User: Which surface does this antibody Fv cover on its target, a thioredoxin domain-containing protein from Acidobacteriota?

Target: MRFLATTVILLGLAIHAFAGENLKLNPRLDYTSDSEDGPLITGDKMEAGAVAGKPAYIILYQEGCYNSKRQARRTVSLYEKYKGQVQFVVIDLDRYLSPAQQGLRKKYFHGIIPHVVVVDKSGAALYDADGEVDESIISGLLDKALQ

Starting design: VH: QVQLVQSGAEVKKPGSSVKVSCKASGGNVKYIRIGWVRQAPGQGLEWVGSVKRSTGVTNYARKFQGRVTITADKSSNIAYMELTSLRFEDTAVYYCARVKLVSKPGGSSRISYAMDVWGQGTTVTVSS VL: QSALTQPPSASGSPGQSVTISCTGTYNNNIKLSPVSWYQQHAGKVPKLMIFEDNERASGVPDRFSGSKSGNTASLTVSGLQAEDEADYYCSSYDVNTDTIVFGGGTKLTVL

A model of the two together, with the target as the first chain:
Amino acid sequence: MRFLATTVILLGLAIHAFAGENLKLNPRLDYTSDSEDGPLITGDKMEAGAVAGKPAYIILYQEGCYNSKRQARRTVSLYEKYKGQVQFVVIDLDRYLSPAQQGLRKKYFHGIIPHVVVVDKSGAALYDADGEVDESIISGLLDKALQ
Amino acid sequence: QVQLVQSGAEVKKPGSSVKVSCKASGGNVKYIRIGWVRQAPGQGLEWVGSVKRSTGVTNYARKFQGRVTITADKSSNIAYMELTSLRFEDTAVYYCARVKLVSKPGGSSRISYAMDVWGQGTTVTVSS
Amino acid sequence: QSALTQPPSASGSPGQSVTISCTGTYNNNIKLSPVSWYQQHAGKVPKLMIFEDNERASGVPDRFSGSKSGNTASLTVSGLQAEDEADYYCSSYDVNTDTIVFGGGTKLTVL
Repeated sequence: MRFLATTVILLGLAIHAFAGENLKLNPRLDYTSDSEDGPLITGDKMEAGAVAGKPAYIILYQEGCYNSKRQARRTVSLYEKYKGQVQFVVIDLDRYLSPAQQGLRKKYFHGIIPHVVVVDKSGAALYDADGEVDESIISGLLDKALQ
Repeated sequence: QVQLVQSGAEVKKPGSSVKVSCKASGGNVKYIRIGWVRQAPGQGLEWVGSVKRSTGVTNYARKFQGRVTITADKSSNIAYMELTSLRFEDTAVYYCARVKLVSKPGGSSRISYAMDVWGQGTTVTVSS
Repeated sequence: QSALTQPPSASGSPGQSVTISCTGTYNNNIKLSPVSWYQQHAGKVPKLMIFEDNERASGVPDRFSGSKSGNTASLTVSGLQAEDEADYYCSSYDVNTDTIVFGGGTKLTVL
């Protein structure tokens, strides 16, 4: 009994922080119109930024944006394919942003929604553009970044 | 459909404060963004600021920073605008409005907002 | 000084067309920022007429149209009717300040 309590319990610290987890579309919204306001993507750790060591997909959007709704569907699809391998950073510009997310907004955002960024393990941008982007283009970049 | 109903007219002395309420009802009001616009007698529309009800995130026009506080009660559908250190020039009708992001199809949109639902206005008179 | 510049007045006779301009200022350029237009009858609350430079709000007659060229947006009212007599305001969003700005307003008189 005396020997068991000492060591194993204290080593439970996770060294990996994934950005957004359990990402899903908001079930209350119609993704074929701009009729309803609300967060387009829900999940856990929605305040996270990207950290070095893994590629990241970053989306910046505003609630109620039709084009952002279309990209949100692609984002959740990409999340299902790459979860655990790629960090997903979801920045809803209608929320309070964490300091990390404020930094990403300052670096990449200039008033056009949606905005999509893909970074490699070092944090260098592989993709940085305004507007919707096909899932296959992003998948190609992420596959390359994971090699 | 969303409706906005404001509190009644106020008469205030210079140097005092006023707090105007805006209650949202009908439709989906959980994520509503409420903006405040004022109009002095015979003058144009002037932006004061807004609050997103769900998050409490605010913005204020620079002219009003330091004197205005805009809040939303998360347990109700009521937003408030409080203006302090009142001056005669603050005499105006104060409107609340739903601030909605507007966009069109085309792959991307510049951020654009419109106020598509308006409260009835609250007259605030600052006099001695 | 208004953030956006409008003429203070405009007029026309019934059945004619009138165009109201809205020009961005140095600090509030609208070349790349979409413009909205509001109508306000005397003693009434404002009403959204046009958004995204040229999209009509629900229930707005098609004789109201919007356009933008460079740093100047325009509201055109064709087939003027007596009920079009009102004040008209342009509006835009300033990304740098995260605020909404208005023009000074144009009083439209129907003769």

Model: It covers mostly loops, around target Asp37, Gln62 to Asn67, Arg95 and Phe109 to Ile113. All structures and outcomes here are computed, not measured. Binder residues are marked HC (heavy chain) or LC (light chain), and each chain is numbered sequentially.

User: What do HC R110G and HC I111T do?

Model: They are expected to hurt, so the start remains the working design. HC Arg110 rests against target Ile112, which glycine only grazes. HC Thr111 keeps the backbone hydrogen bond to target Gly111 but loses isoleucine's packing against Gln62, Phe109 and Ile113, probably leaving that largely hydrophobic patch less covered.

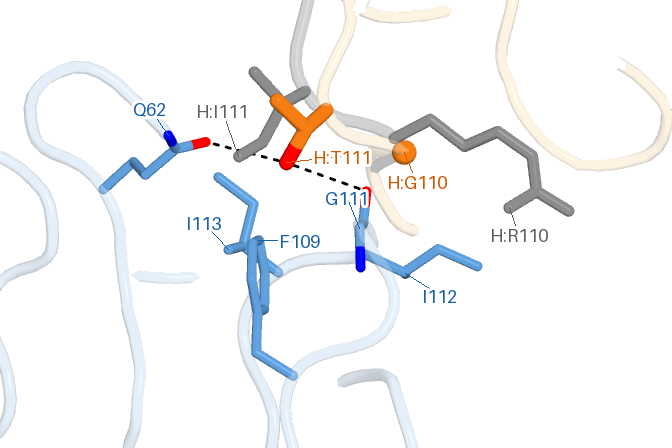
HC I111T and R110G near target Phe109, Ile112 and Ile113, with old side chains gray, new ones orange and target residues blue. Each close-up shows one of several predicted models, with close polar atoms joined by dashes; only those that persist from model to model count as bonds in the text.

User: What about HC R33V?

Model: It scores far below the working design, and the complex cannot be modelled reliably. HC Arg33 only brushes target Asp94, so its contacts do not explain the drop, though its charge may suit this acidic area.

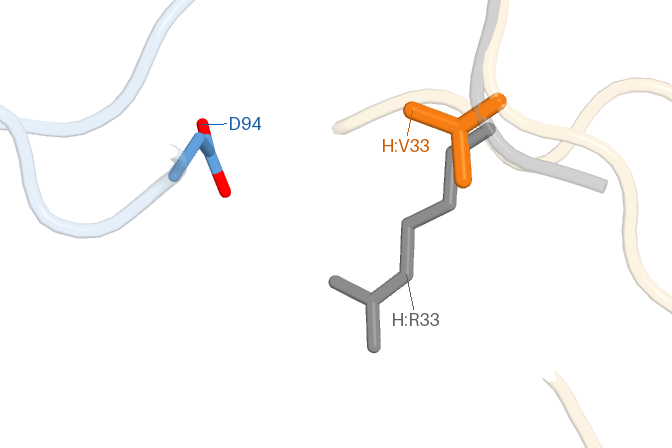
HC R33V beside target Asp94.

User: And HC T55Q with HC R110K?

Model: The pair comes out behind in the prediction. HC Gln55 still lies against target Arg95 and adds a hydrogen bond to its backbone. However, HC Lys110 hardly reaches target Ile112, and HC Lys52 loses its salt bridge to target Glu63, which may outweigh that gain.

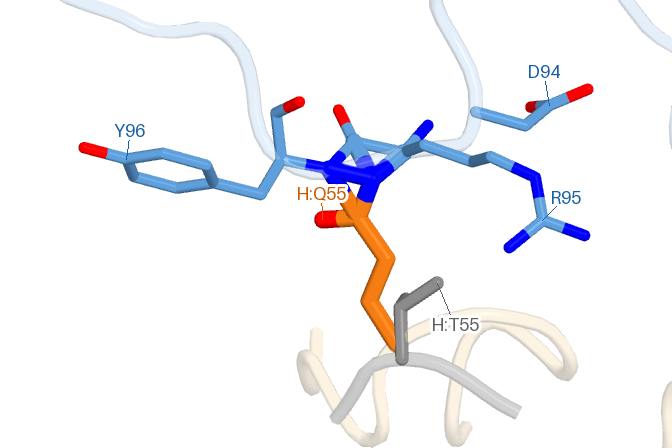
HC T55Q with target Asp94, Arg95 and Tyr96.

User: How do HC R110E and HC Y113I fare?

Model: They are predicted to diminish binding sharply, leaving no trustworthy pose. Glutamate reverses the charge beside target Ile112, and isoleucine lacks the hydroxyl of HC Tyr113, which hydrogen-bonds to target Gln62. Either could be responsible.

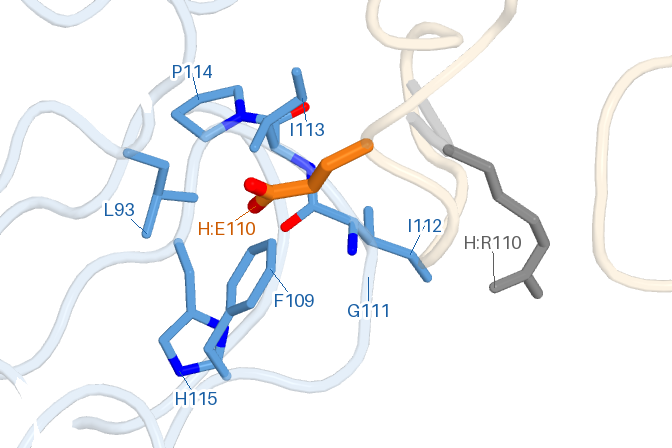
HC R110E, overlaid on the earlier design's pose, near target Gly111, Ile112 and Ile113.

User: What happens with HC G107R and LC D94V?

Model: This step is expected to help, and both substitutions enter the working design. HC Arg107 keeps glycine's backbone bond to target Glu132, packs against that residue and adds a salt bridge to Asp134. That plausibly offsets a lost bond to target Asn67 and the like charge of nearby Arg74. LC position 94 has no stable target contact before or after, and its share is unknown.

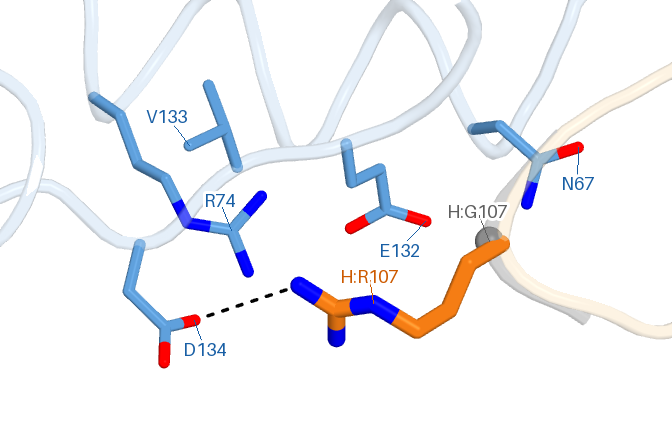
HC G107R among target Asn67, Arg74, Glu132 and Asp134.

User: What about HC G106Y and HC S109D?

Model: They are predicted to be very harmful, and the binder's placement becomes uncertain. The HC Gly106 backbone bonds to target Asn67 and Arg70, while HC Ser109 bonds to target Asn67 and Ile113. This close-fitting loop may not accept a bulky ring, a negative charge, or either one.

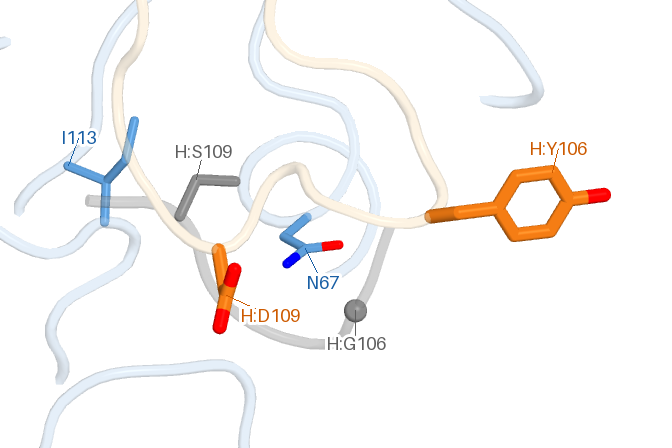
HC S109D and G106Y near target Asn67 and Ile113.

User: And HC R107H with HC S109N?

Model: That variant scores below the working design. HC Asn109 preserves serine's bonds, but HC His107 retains only the backbone link to target Glu132. Shorter and mostly neutral, histidine loses the salt bridge to target Asp134, a likely part of the cost.

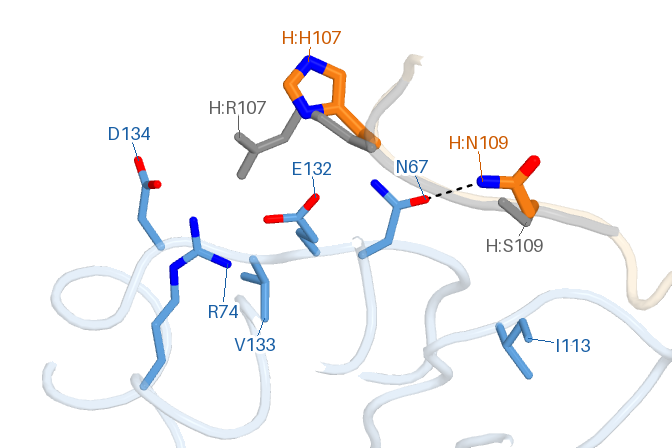
HC R107H and S109N with target Asn67, Ile113, Glu132 and Asp134.

User: What do HC R33M and HC K52Q do?

Model: They come out far behind in the prediction, with no dependable pose. In the working design, HC Arg33 forms a salt bridge with target Asp94, and HC Lys52 with target Glu63 and Asp94. Neutral replacements presumably leave those acids without partners.

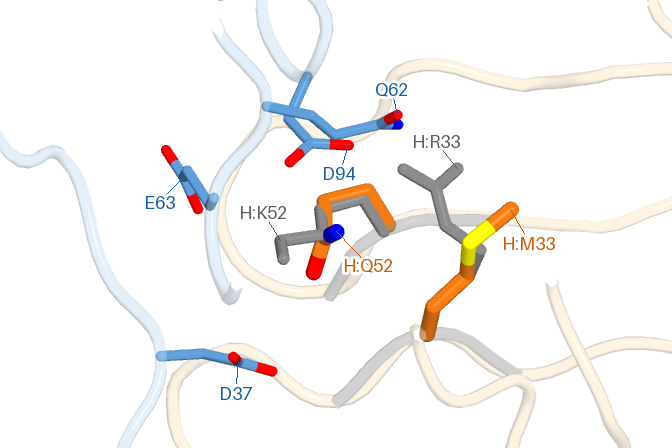
HC K52Q and R33M, overlaid on the earlier design's pose, near target Glu63 and Asp94.

User: How does LC V95Y fare?

Model: It is predicted to boost binding and joins the working design. Valine touches only target Gly111, whereas tyrosine spreads across Phe109, His110 and Gly111 and hydrogen-bonds to Arg105. A larger ring with a polar tip seems to reach surface that valine cannot.

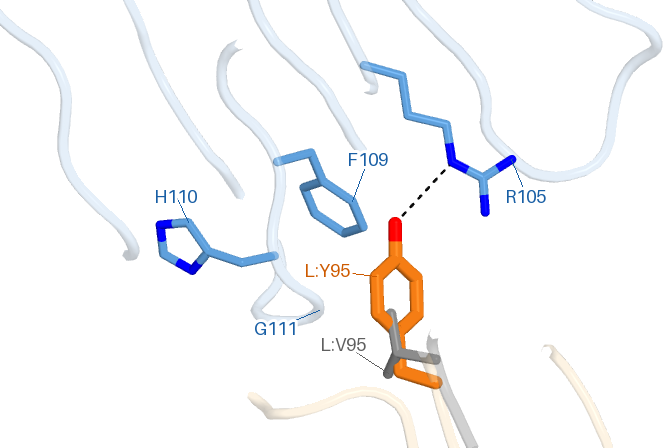
LC V95Y with target Arg105, Phe109, His110 and Gly111.

User: And HC Y31T?

Model: This substitution is expected to hurt. Tyrosine lies along target Asp37, Gly38 and Pro39, while the smaller threonine reaches only Asp37. HC Arg33 and HC Thr55 also lose their bonds to target Asp94, so the ring may help position its neighbours.

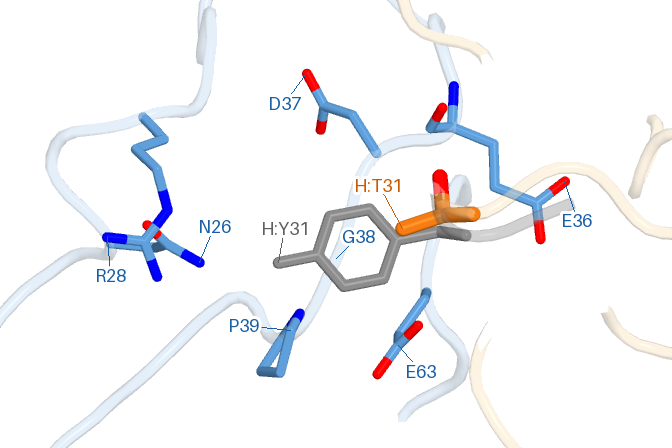
HC Y31T beside target Asp37, Gly38 and Pro39.

User: What about HC R107G with LC Y95I?

Model: Together they score below the working design. HC Gly107 regains its bond to target Asn67 but gives up the Asp134 salt bridge, and LC Ile95 contacts only target Gly111. Both losses probably matter, though this step cannot separate them.

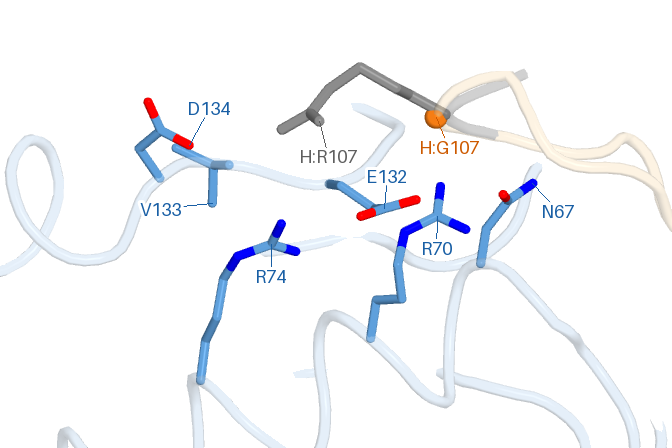
HC R107G near target Asn67, Glu132 and Asp134.

User: What happens with HC T58F and HC G106S?

Model: They are predicted to diminish binding greatly. HC Thr58 skims target Tyr96, and phenylalanine finds no lasting contact. HC Ser106 keeps the backbone bond to target Arg70 and adds one to Asn67. Elsewhere, HC Lys52 loses its salt bridges to target Glu63 and Asp94, suggesting a costly shift in CDR-H2.

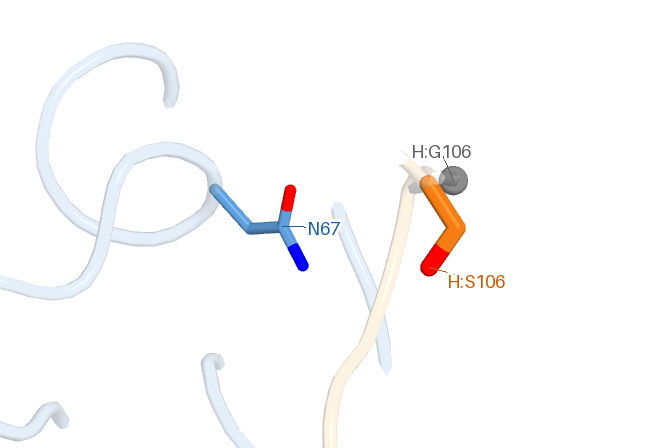
HC G106S beside target Asn67.

User: And HC L101R with LC D98N?

Model: The pair comes out ahead in the prediction, and both are carried forward. HC Arg101 keeps leucine's packing against target Gln62 and Cys65, trading contact with Ile113 for a hydrogen bond to the Gly64 backbone. HC Arg33 and HC Lys52 also gain salt bridges to target Glu36, which may contribute. LC position 98 holds no consistent target contact either way, but neither substitution is tested alone.

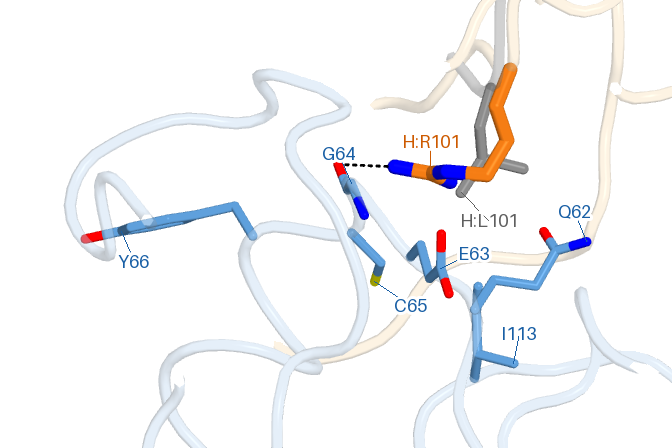
HC L101R with target Gln62, Gly64, Cys65 and Ile113.

User: What does HC I111V do?

Model: It is predicted to be harmful. Valine keeps the backbone bond to target Gly111 and still meets Phe109 and Ile113, but no longer packs against Gln62. The salt bridges to target Glu36 also disappear. Isoleucine's extra carbon appears to improve the fit.

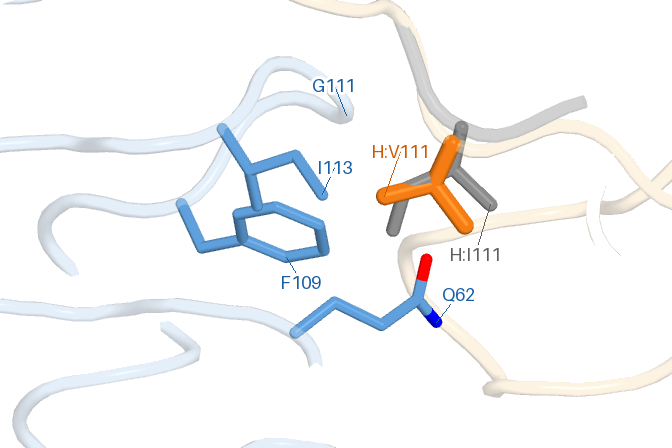
HC I111V among target Gln62, Phe109, Gly111 and Ile113.

User: How about HC S108Y?

Model: It scores below the working design. Serine makes only glancing contacts, while tyrosine settles against target Ile112 and HC Ser109 gains a bond to target Asn67. These added contacts do not explain the decline.

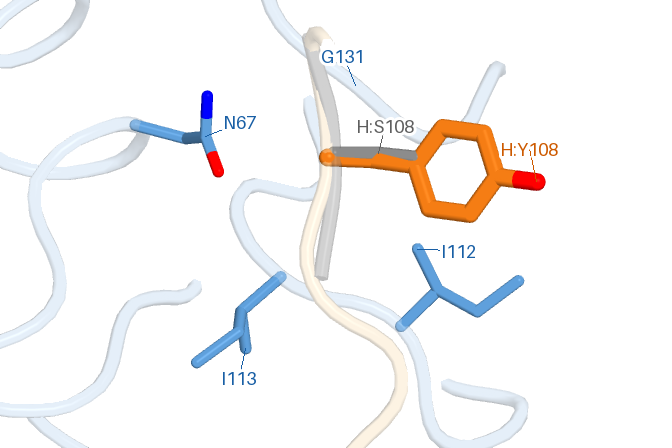
HC S108Y near target Asn67, Ile112, Ile113 and Gly131.

User: Which design is best overall, and what does this target want?

Model: The best carries HC L101R and G107R with LC D94V, V95Y and D98N. It scores far above the start, with a confidently predicted interface.

Final design: VH: QVQLVQSGAEVKKPGSSVKVSCKASGGNVKYIRIGWVRQAPGQGLEWVGSVKRSTGVTNYARKFQGRVTITADKSSNIAYMELTSLRFEDTAVYYCARVKRVSKPGRSSRISYAMDVWGQGTTVTVSS VL: QSALTQPPSASGSPGQSVTISCTGTYNNNIKLSPVSWYQQHAGKVPKLMIFEDNERASGVPDRFSGSKSGNTASLTVSGLQAEDEADYYCSSYVYNTNTIVFGGGTKLTVL

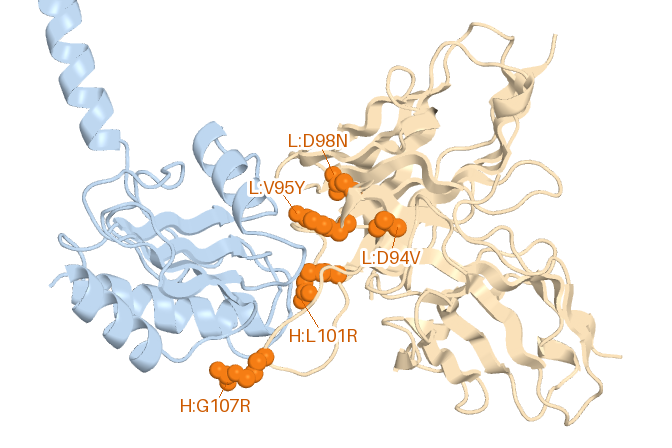
The whole final complex, with the target pale blue, the binder pale orange and side chains that differ from the start as orange spheres.

The predictions favor positive side chains facing the target's acids: HC Arg33 and HC Lys52 at the patch formed by target Glu36, Glu63 and Asp94, and probably HC Arg107 at target Asp134. HC Arg101 seems to suit the target's Gln62 to Cys65 loop by combining packing with hydrogen bonding.

They also favor broad packing, with HC Tyr31 over target Asp37 and Gly38, and LC Tyr95, HC Arg110 and HC Ile111 along target Phe109 to Ile113, where backbone hydrogen bonds anchor CDR-H3.

They argue against neutralizing those charges or shrinking those packing residues, and against tyrosine at HC position 108. HC Gly106, HC Ser109 and HC Tyr113 look best left alone, although that evidence comes only from paired substitutions.